# Exploring the interface between a minibinder and a bacterial alpha/beta hydrolase

The target was a bacterial alpha/beta hydrolase.

Target sequence: MPEIIFNGPEGRLEGRYTHSKRPNAPIALILHPHPRQGGTMNNKVVYALYHTFARRGFSVMRFNFRGVGRSQGVFDNGQGELSDAASALDWMQGVNSSASECWVSGFSFGAWIAMQLLMRRPEISGFISVAPPANSHDFTFLAPCPSSGVIIHGDKDDLVPEASVAKLAAKLSQQKNIRVDYKVVAGANHFFGDQLDVLAGEVDRYLATALAPSTVAAGQ

Starting binder: NRERLRELRKHLRDLEEFLDFAARFLPERVRRFLREVRRVLRRGGLSEESRNYLRVLKRRIAKYAQFIDNILDEMIETLEEMRRVAR

In silico complex, binder last:
């Protein structure tokens, strides 16, 4: 049963959850774009992220922020949505008490919330930030950034110029003890459109590299 | 210059917020660890499931501790830069 209801700070939140059959499977939380721009957990980029993590054996959730769909409360332009994301992560960690890793991912507004969550939840071990709105939102709080991850952006994005995201990526690449990769999808606009499979491929390749097993002693 | 000092002060305010948040939530992570220890003692033994969970909780606590240490270093570095700019 993929549909779930859980408690947020301003009431119940609705979501979709896929439980992995892998023992101690890693978990991922996927955050949707601005609800006033039609953003919901069913956004096509959110859906592509969700399925890519699921195919890699993650237990994965996408959910509607407060005031979206059947989720209670009123949209709060960041502060409330950050708290909603923290509640979702708590729910996932409760259901997956032995999860090997904890990841967060988001698209546009959701990428901004995901990257703020890094500063609240340093147990997050990886992030995937798609089209972060670096031209209109503050990202200077990411010093020191506690997690490695990847930023993925389209070079034909007319809403968020690629140059602004490249600047953000360059600043993060200078930080100690983490690695933040930057991937550009040639020809893609903000919504990725017919490039969604290319986006999913970039995510899959990043996960493959980031999850490469460490050496395990013989005799287990 | 005054613009650089404003940027540094904003950075310091952000760092204070993150430190305050970590300080409020770290005790809860420790309490979760202790709660599991109590469950293990009540059950009369350490299962593989509980062992894995305790190791996850320990790793998370260690990540919070390292994050706090990094924030403190960044605060000191920011204060030093503010002093250099104010000269």
């Amino acid at each position: 049963m993929p549909e779930i209801i859980f408690n947020g700070p301003e009431g119940r939140l609705e979501g979709r959850y896929t439980h992995s059959k892998r023992p101690n499977a890693p978990i991922a939380l996927i955050l949707h774009p601005h609800p006033r721009q039609g953003g919901t957990m069913n956004n096509k980029v959110v859906y592509a992220l969700y399925h890519t993590f699921a195919r890699r054996g993650f237990s994965v959730m996408r959910f509607n922020f407060r005031g979206v769909g059947r989720s209670q409360g009123v949209f709060d332009n960041g502060q409330g949505e950050l708290s909603d994301a923290a509640s979702a992560l708590d729910w996932m960690q409760g259901v997956n008490s032995s999860a090997s890793e904890c990841w967060v991912s988001g698209f546009s507004f959701g990428a901004w919330i995901a990257m703020q969550l890094l500063m609240r939840r340093p147990e997050i071990s990886g992030f995937i930030s798609v089209a972060p709105p670096a031209n209109s939102h503050d990202f200077t709080f990411l010093a020191p950034c506690p997690s490695s991850g990847v930023i993925i952006h389209g070079d034909k994005d007319d809403l968020v110029p690629e140059a602004s995201v490249a600047k953000l990526a360059a600043k993060l690449s200078q930080q100690k003890n983490i690695r933040v990769d930057y991937k550009v999808v040639a020809g893609a606009n903000h919504f990725f459109g017919d490039q969604l499979d290319v986006l999913a491929g970039e995510v899959d390749r990043y996960l493959a590299t980031a999850l490469a097993p460490s050496t395990v002693a013989a005799g287990q | 210059n005054r613009e650089r000092l404003r940027e540094l002060r904003k950075h310091l305010r952000d760092l204070e917020e993150f430190l305050d948040f970590a300080a409020r939530f770290l005790p809860e992570r420790v309490r979760r660890f202790l709660r599991e220890v109590r469950r293990v003692l009540r059950r009369g033994g350490l299962s593989e499931e509980s062992r894995n969970y305790l190791r996850v909780l320990k790793r998370r606590i260690a990540k919070y501790a390292q994050f706090i240490d990094n924030i403190l270093d960044e605060m000191i570095e920011t204060l030093e830069e503010m002093r250099r700019v104010a000269r």

Nothing here rests on a binding measurement; every structure and outcome is a prediction.

## 1. R29H

The modelled interface improved with R29H, in the binder's first helix. The arginine had sat close to the target's R121, whereas the histidine made no consistent contact, so the benefit probably came from removing a repulsion between positive charges. Elsewhere, the binder's Y64 gave up its hydrogen bond to the backbone of target R120 and instead packed against and hydrogen-bonded to target E123. Binder K10 lost its hydrogen bond to target T140. This mutant became the current lead.

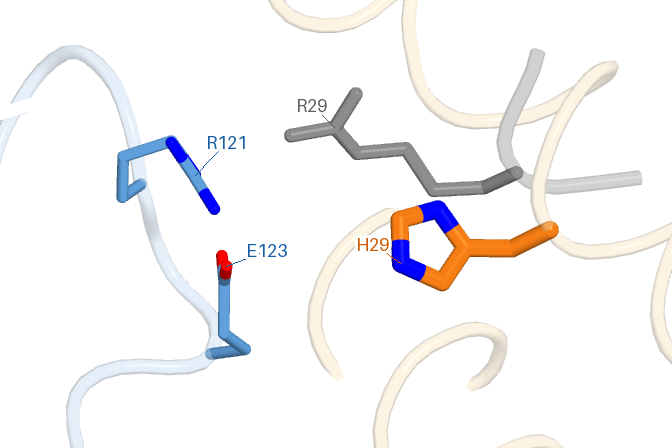
R29H near target R121 and E123, with the old side chain in gray, the new one in orange and target residues in blue. These views use one predicted model apiece and draw its polar contacts as dashes; the description keeps to bonds found in a majority of the models.

## 2. A22F

With A22F, also in the first helix, the modelled interface deteriorated. The alanine had made no lasting contact, while the phenylalanine lay against target R120 and P122. The binder's F25 also gained packing with target R121, and its F67 with target P144. The added contacts do not explain the loss, though the ring may have been too bulky for the space. A22 was kept.

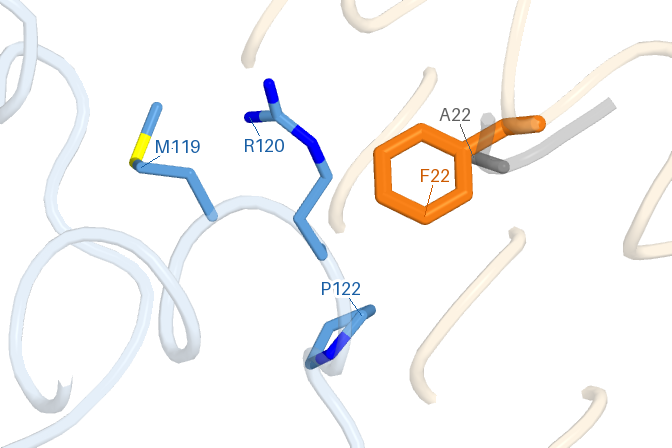
A22F with target M119, R120 and P122.

## 3. V56Q

Changing the second helix by V56Q made the modelled interface deteriorate sharply. The valine had rested on S98 in a target loop. Glutamine preserved that contact and added hydrogen bonds to the backbone of target S98 and A99. Binder F18 picked up target R120, while binder R60 lost its packing on target Q93. The new hydrogen bonds may not have repaid the cost of fitting a longer, polar side chain against the loop, and V56 stayed.

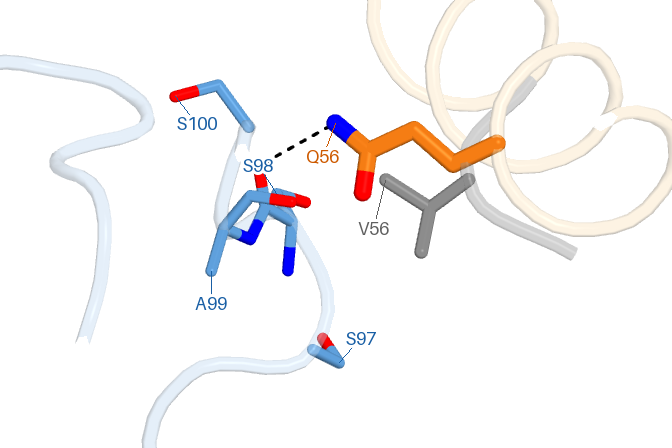
V56Q beside target S97, S98, A99 and S100.

## 4. E74V

The E74V mutant left the modelled interface essentially unchanged. Glutamate and valine both packed against target P144 from the second helix, suggesting that this contact depended on the carbon part of the side chain and had little need of the charge. The current lead retained E74.

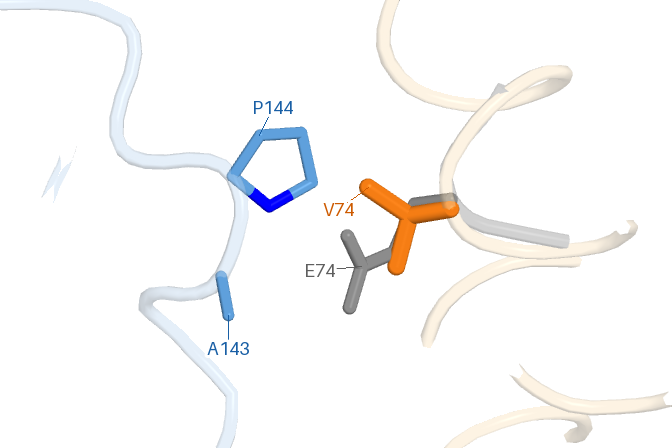
E74V next to target A143 and P144.

## 5. E17V

A severe deterioration of the modelled interface followed E17V. The glutamate, in the first helix, had formed a salt bridge with target R120, which valine cannot do. The mutant could not be placed on the target with any confidence, so its contacts could not be interpreted. That charge pair was probably an anchor for the whole binder, and E17 was kept.

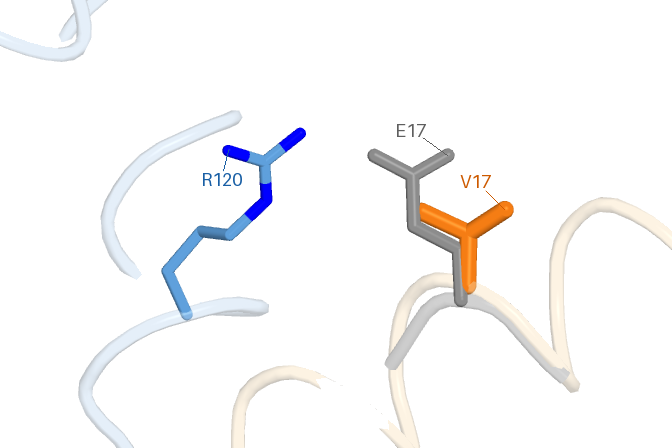
E17V and target R120, with the mutant superimposed on the pose of the current lead.

## 6. F21M

F21M, one helical turn beyond E17, made little difference to the modelled interface. The phenylalanine had packed against target R120, which the methionine only grazed. Meanwhile, the binder's F18 settled against R120 and its F25 against target R121. Either these neighbours compensated or the ring had contributed little. The change was not carried forward.

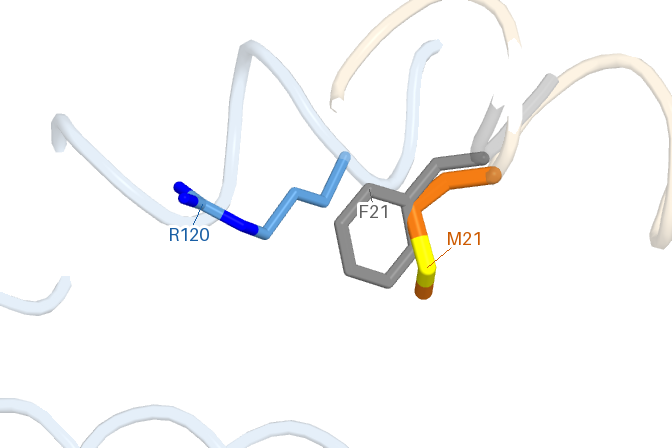
F21M alongside target R120.

## 7. F21D

At the same position, F21D improved the modelled interface. Aspartate replaced the ring's packing on target R120 with a salt bridge, adding to the negative charge that binder E17 already offered this arginine. Binder F18 again packed against R120, but it had done so in the methionine mutant without a net gain, making the salt bridge the likelier cause. The current lead now carried R29H and F21D.

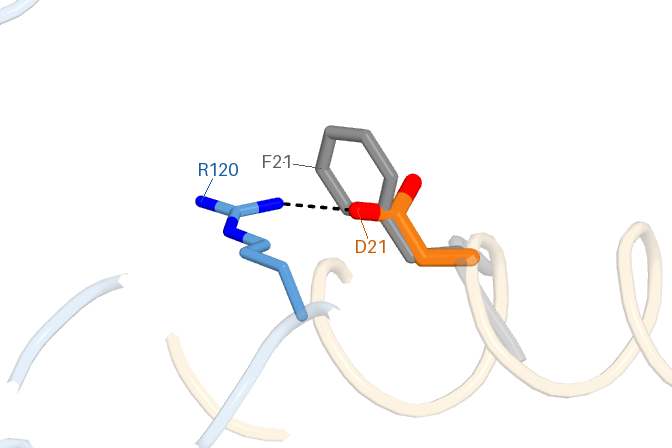
F21D alongside target R120.

## 8. L15F

The modelled interface deteriorated when L15F was introduced into the first helix. The leucine had only brushed target A143 and P144, and the phenylalanine merely skimmed A143. Binder H11 lost its packing on A143, as did binder N70 on P144. The larger ring seems to have disturbed its neighbours' fit to this loop without offering a useful contact of its own, and L15 remained.

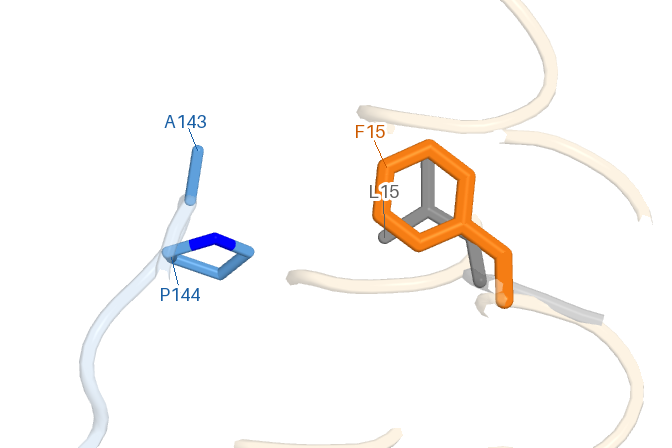
L15F near target A143 and P144.

## 9. E74W

E74W caused the modelled interface to deteriorate. The tryptophan maintained the glutamate's contact with target P144 and extended it to A143, so no lost contact accounted for the result. Since valine had been tolerated here, bulk was a more plausible problem than the missing charge. The change was dropped.

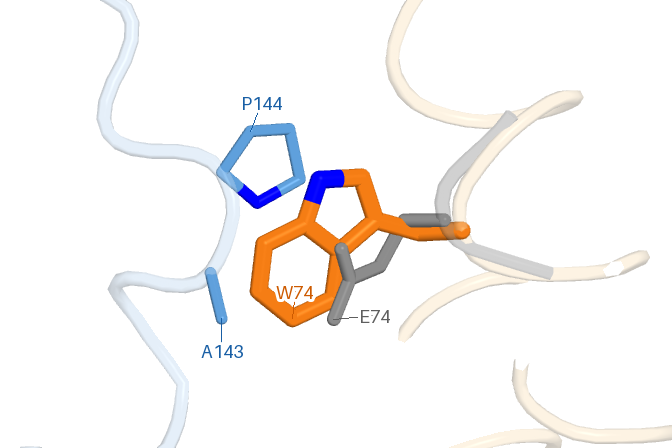
E74W next to target A143 and P144.

## 10. V56L

Under V56L, the modelled interface deteriorated markedly. Leucine packed on target S98 just as valine had, and the contacts alone offered no explanation. Both a polar and a nonpolar replacement had now fared badly, however, and both were longer than valine. This suggested a snug site against the loop that suited a short, branched side chain, so V56 was again retained.

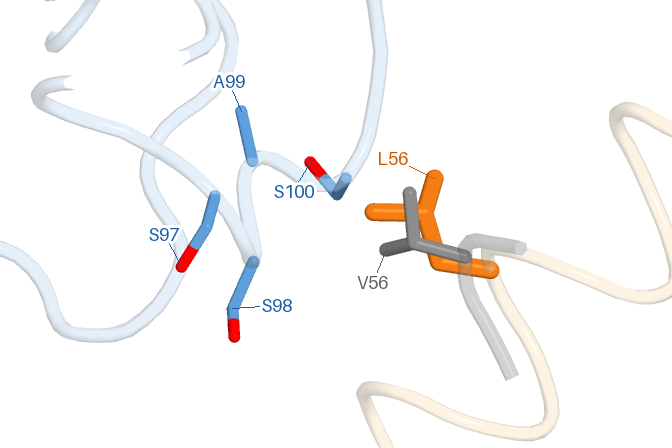
V56L beside target S97, S98, A99 and S100.

## 11. Y53K

Introducing Y53K into the second helix led to a deterioration of the modelled interface. The tyrosine had lain against target S97, whereas the lysine made only glancing contact with S97 and S98. A slender, flexible side chain was probably a poor substitute for the ring's broad face, and these serines offered no opposite charge. Y53 stayed in the current lead.

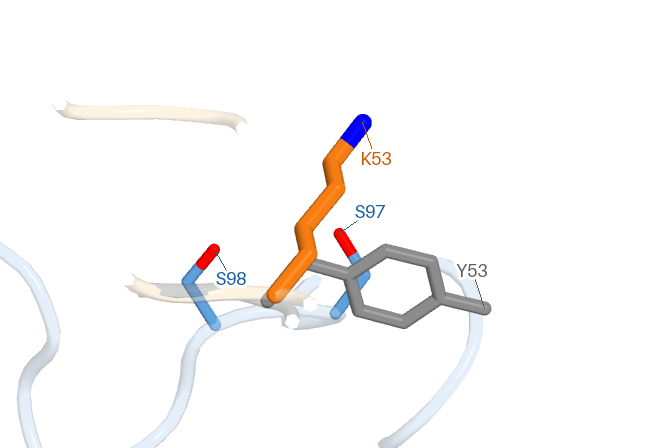
Y53K with target S97 and S98.

## 12. R60I

The modelled interface deteriorated in the R60I mutant. Isoleucine, like arginine, packed against target E123 from the second helix, but other contacts shifted. Binder H29 gained packing and a hydrogen bond with E123, and binder E36 reached target S97, which binder Y53 no longer packed against. Binder K10 lost its salt bridge to target D138, while binder D14 escaped its like-charge pairing with that residue. Such scattered differences suggested that the binder had shifted into a less favorable position, and the change was set aside.

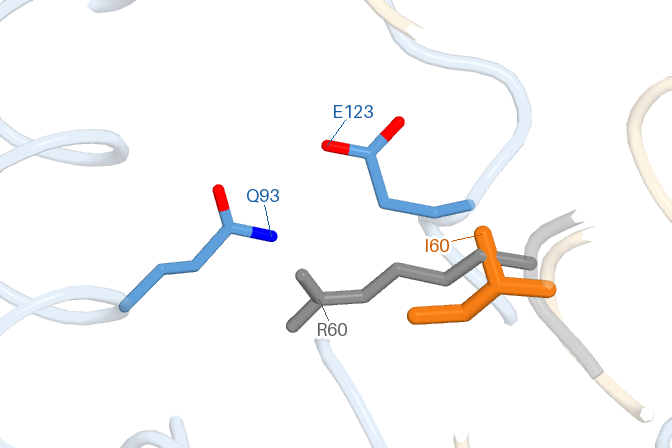
R60I near target Q93 and E123.

## 13. F25R

F25R, in the first helix, brought an improvement in the modelled interface. The phenylalanine had packed against target R121, and the arginine did the same while bringing like charges together, so the contacts did not explain the gain. Arginines can stack, and the nearby target acids D90 and E123 may have offset the repulsion, although R25 formed no steady salt bridge with either here. F25R joined R29H and F21D in the current lead.

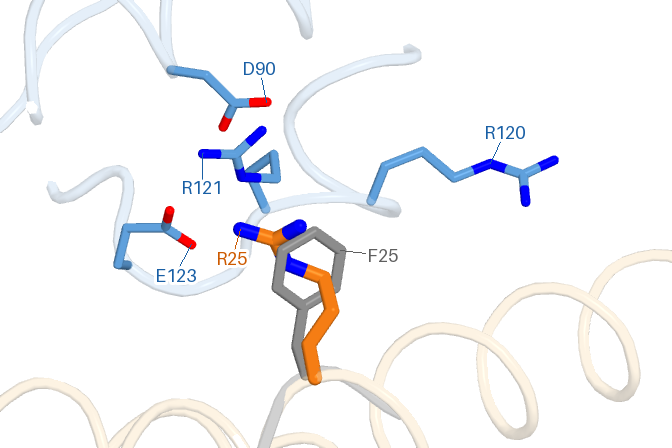
F25R among target D90, R120, R121 and E123.

## 14. I71E

With I71E, the modelled interface deteriorated. The isoleucine, in the second helix, had packed on target P144, but the glutamate made only marginal contact with target M119 and P144. Binder N70 also lost its hold on P144. A carboxylate was probably ill suited to this nonpolar patch, where it would shed water without finding a partner. I71 was retained.

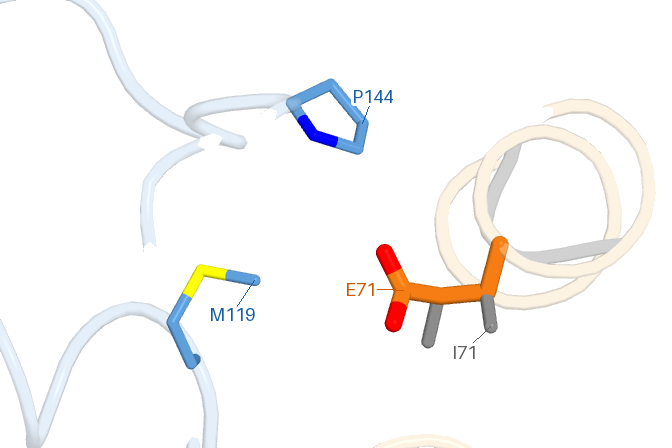
I71E with target M119 and P144.

## 15. N52Y

The modelled interface held roughly steady after N52Y, in the second helix. The asparagine had packed against target N24, and the tyrosine reached S98 as well. Binder R25 formed a salt bridge with target D90, and binder K63 hydrogen-bonded to the backbone of target P122 and I124. It was unclear why these additions gave no net benefit, and the current lead kept N52.

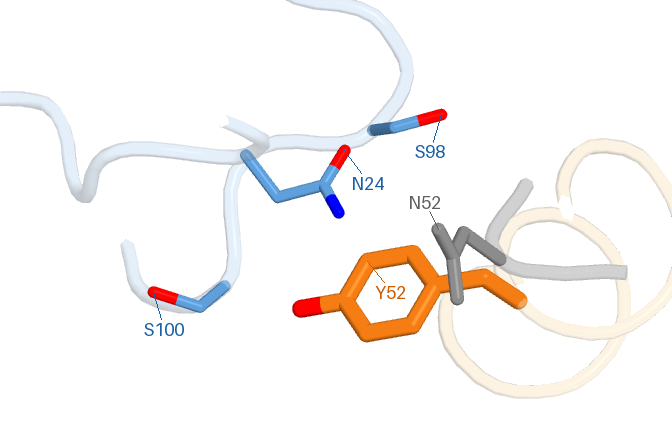
N52Y near target N24, S98 and S100.

## 16. D21P

Deterioration of the modelled interface came with D21P. The aspartate's salt bridge to target R120 gave way to a faint contact, and binder N70 came off target P144, although binder R25 paired with target D90. The lost bridge probably mattered, and proline may also have distorted the first helix, since it cannot donate a backbone hydrogen bond. D21 stayed.

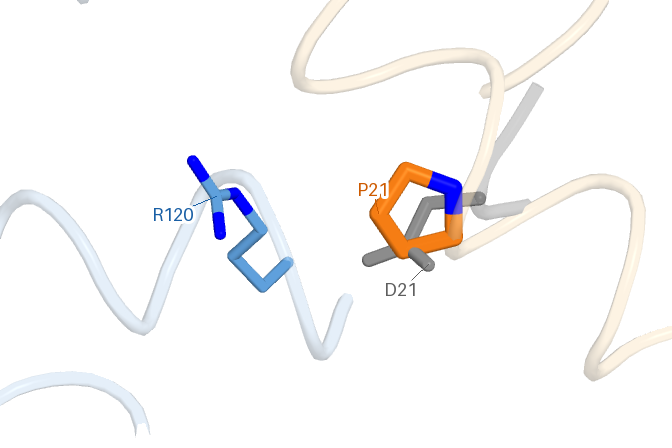
D21P alongside target R120.

## 17. R60V

R60V had no appreciable effect on the modelled interface. Valine packed against target E123 as arginine had, without the rearrangements seen with isoleucine. The positive charge therefore appeared dispensable, and the earlier deterioration may have reflected isoleucine's particular shape, though the intervening F25R change made the comparison imperfect. R60 was left in place.

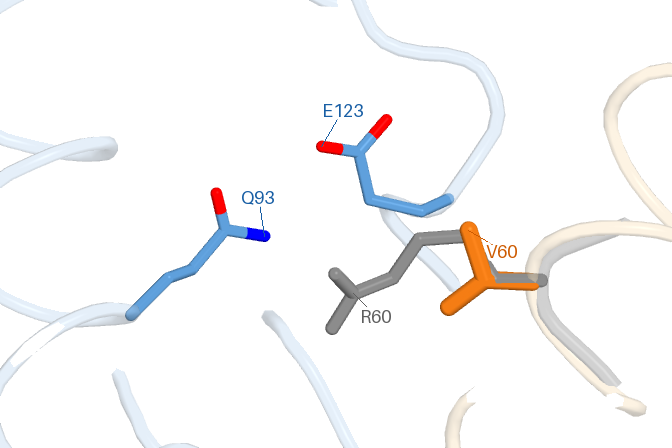
R60V near target Q93 and E123.

## 18. Y53H

For Y53H, the modelled interface stayed much as it was. Histidine preserved the tyrosine's packing on target S97, and binder R25 again bridged to target D90. Set beside the lysine result, this suggested that a flat ring mattered more here than the tyrosine hydroxyl. The change was not adopted.

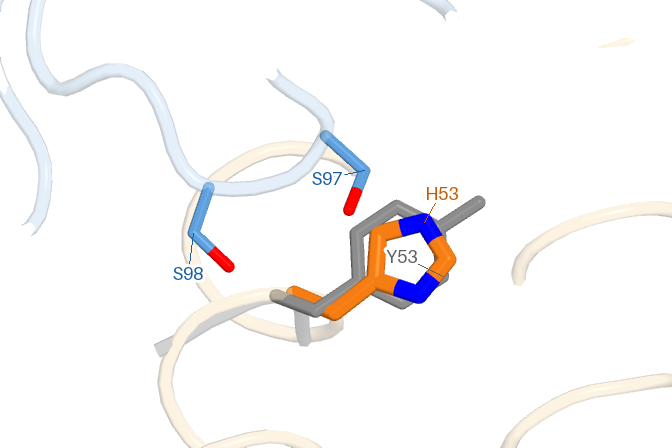
Y53H with target S97 and S98.

## The resulting design and the target's preferences

The best design overall was the mutant from step 13, carrying F21D, F25R and R29H. Its modelled interface was confidently predicted and greatly improved over the start.

Final binder: NRERLRELRKHLRDLEEFLDDAARRLPEHVRRFLREVRRVLRRGGLSEESRNYLRVLKRRIAKYAQFIDNILDEMIETLEEMRRVAR

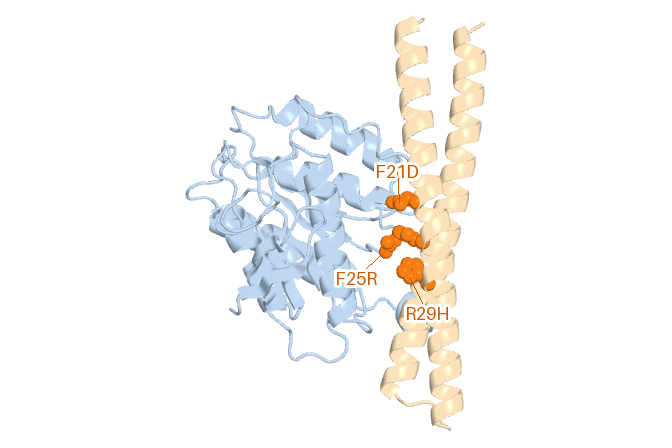
The final complex, with the target in pale blue, the binder in pale orange and the side chains that differ from the start as orange spheres.

Above all, the predictions favored acidic side chains facing target R120, with binder E17 as the apparent anchor and D21 reinforcing it. Near target R121, they preferred histidine to arginine at binder position 29 but arginine to phenylalanine at 25, so the cost of like charges depended on the position.

Against the target's serine loop, the models favored a compact valine at binder position 56 and a ring at 53. At target P144, they preferred nonpolar isoleucine to glutamate at binder position 71, and a modestly sized side chain at 74. Binder F18, Y64 and F67 covered the target's surface around M119 and P122, but were never varied, so their importance remained untested.

The predictions argued against extra bulk at binder positions 15, 22, 56 and 74, against removing the acid at 17, and against proline at 21, lysine at 53 and isoleucine at 60. They favored well-placed charges and a close fit over simply adding contacts.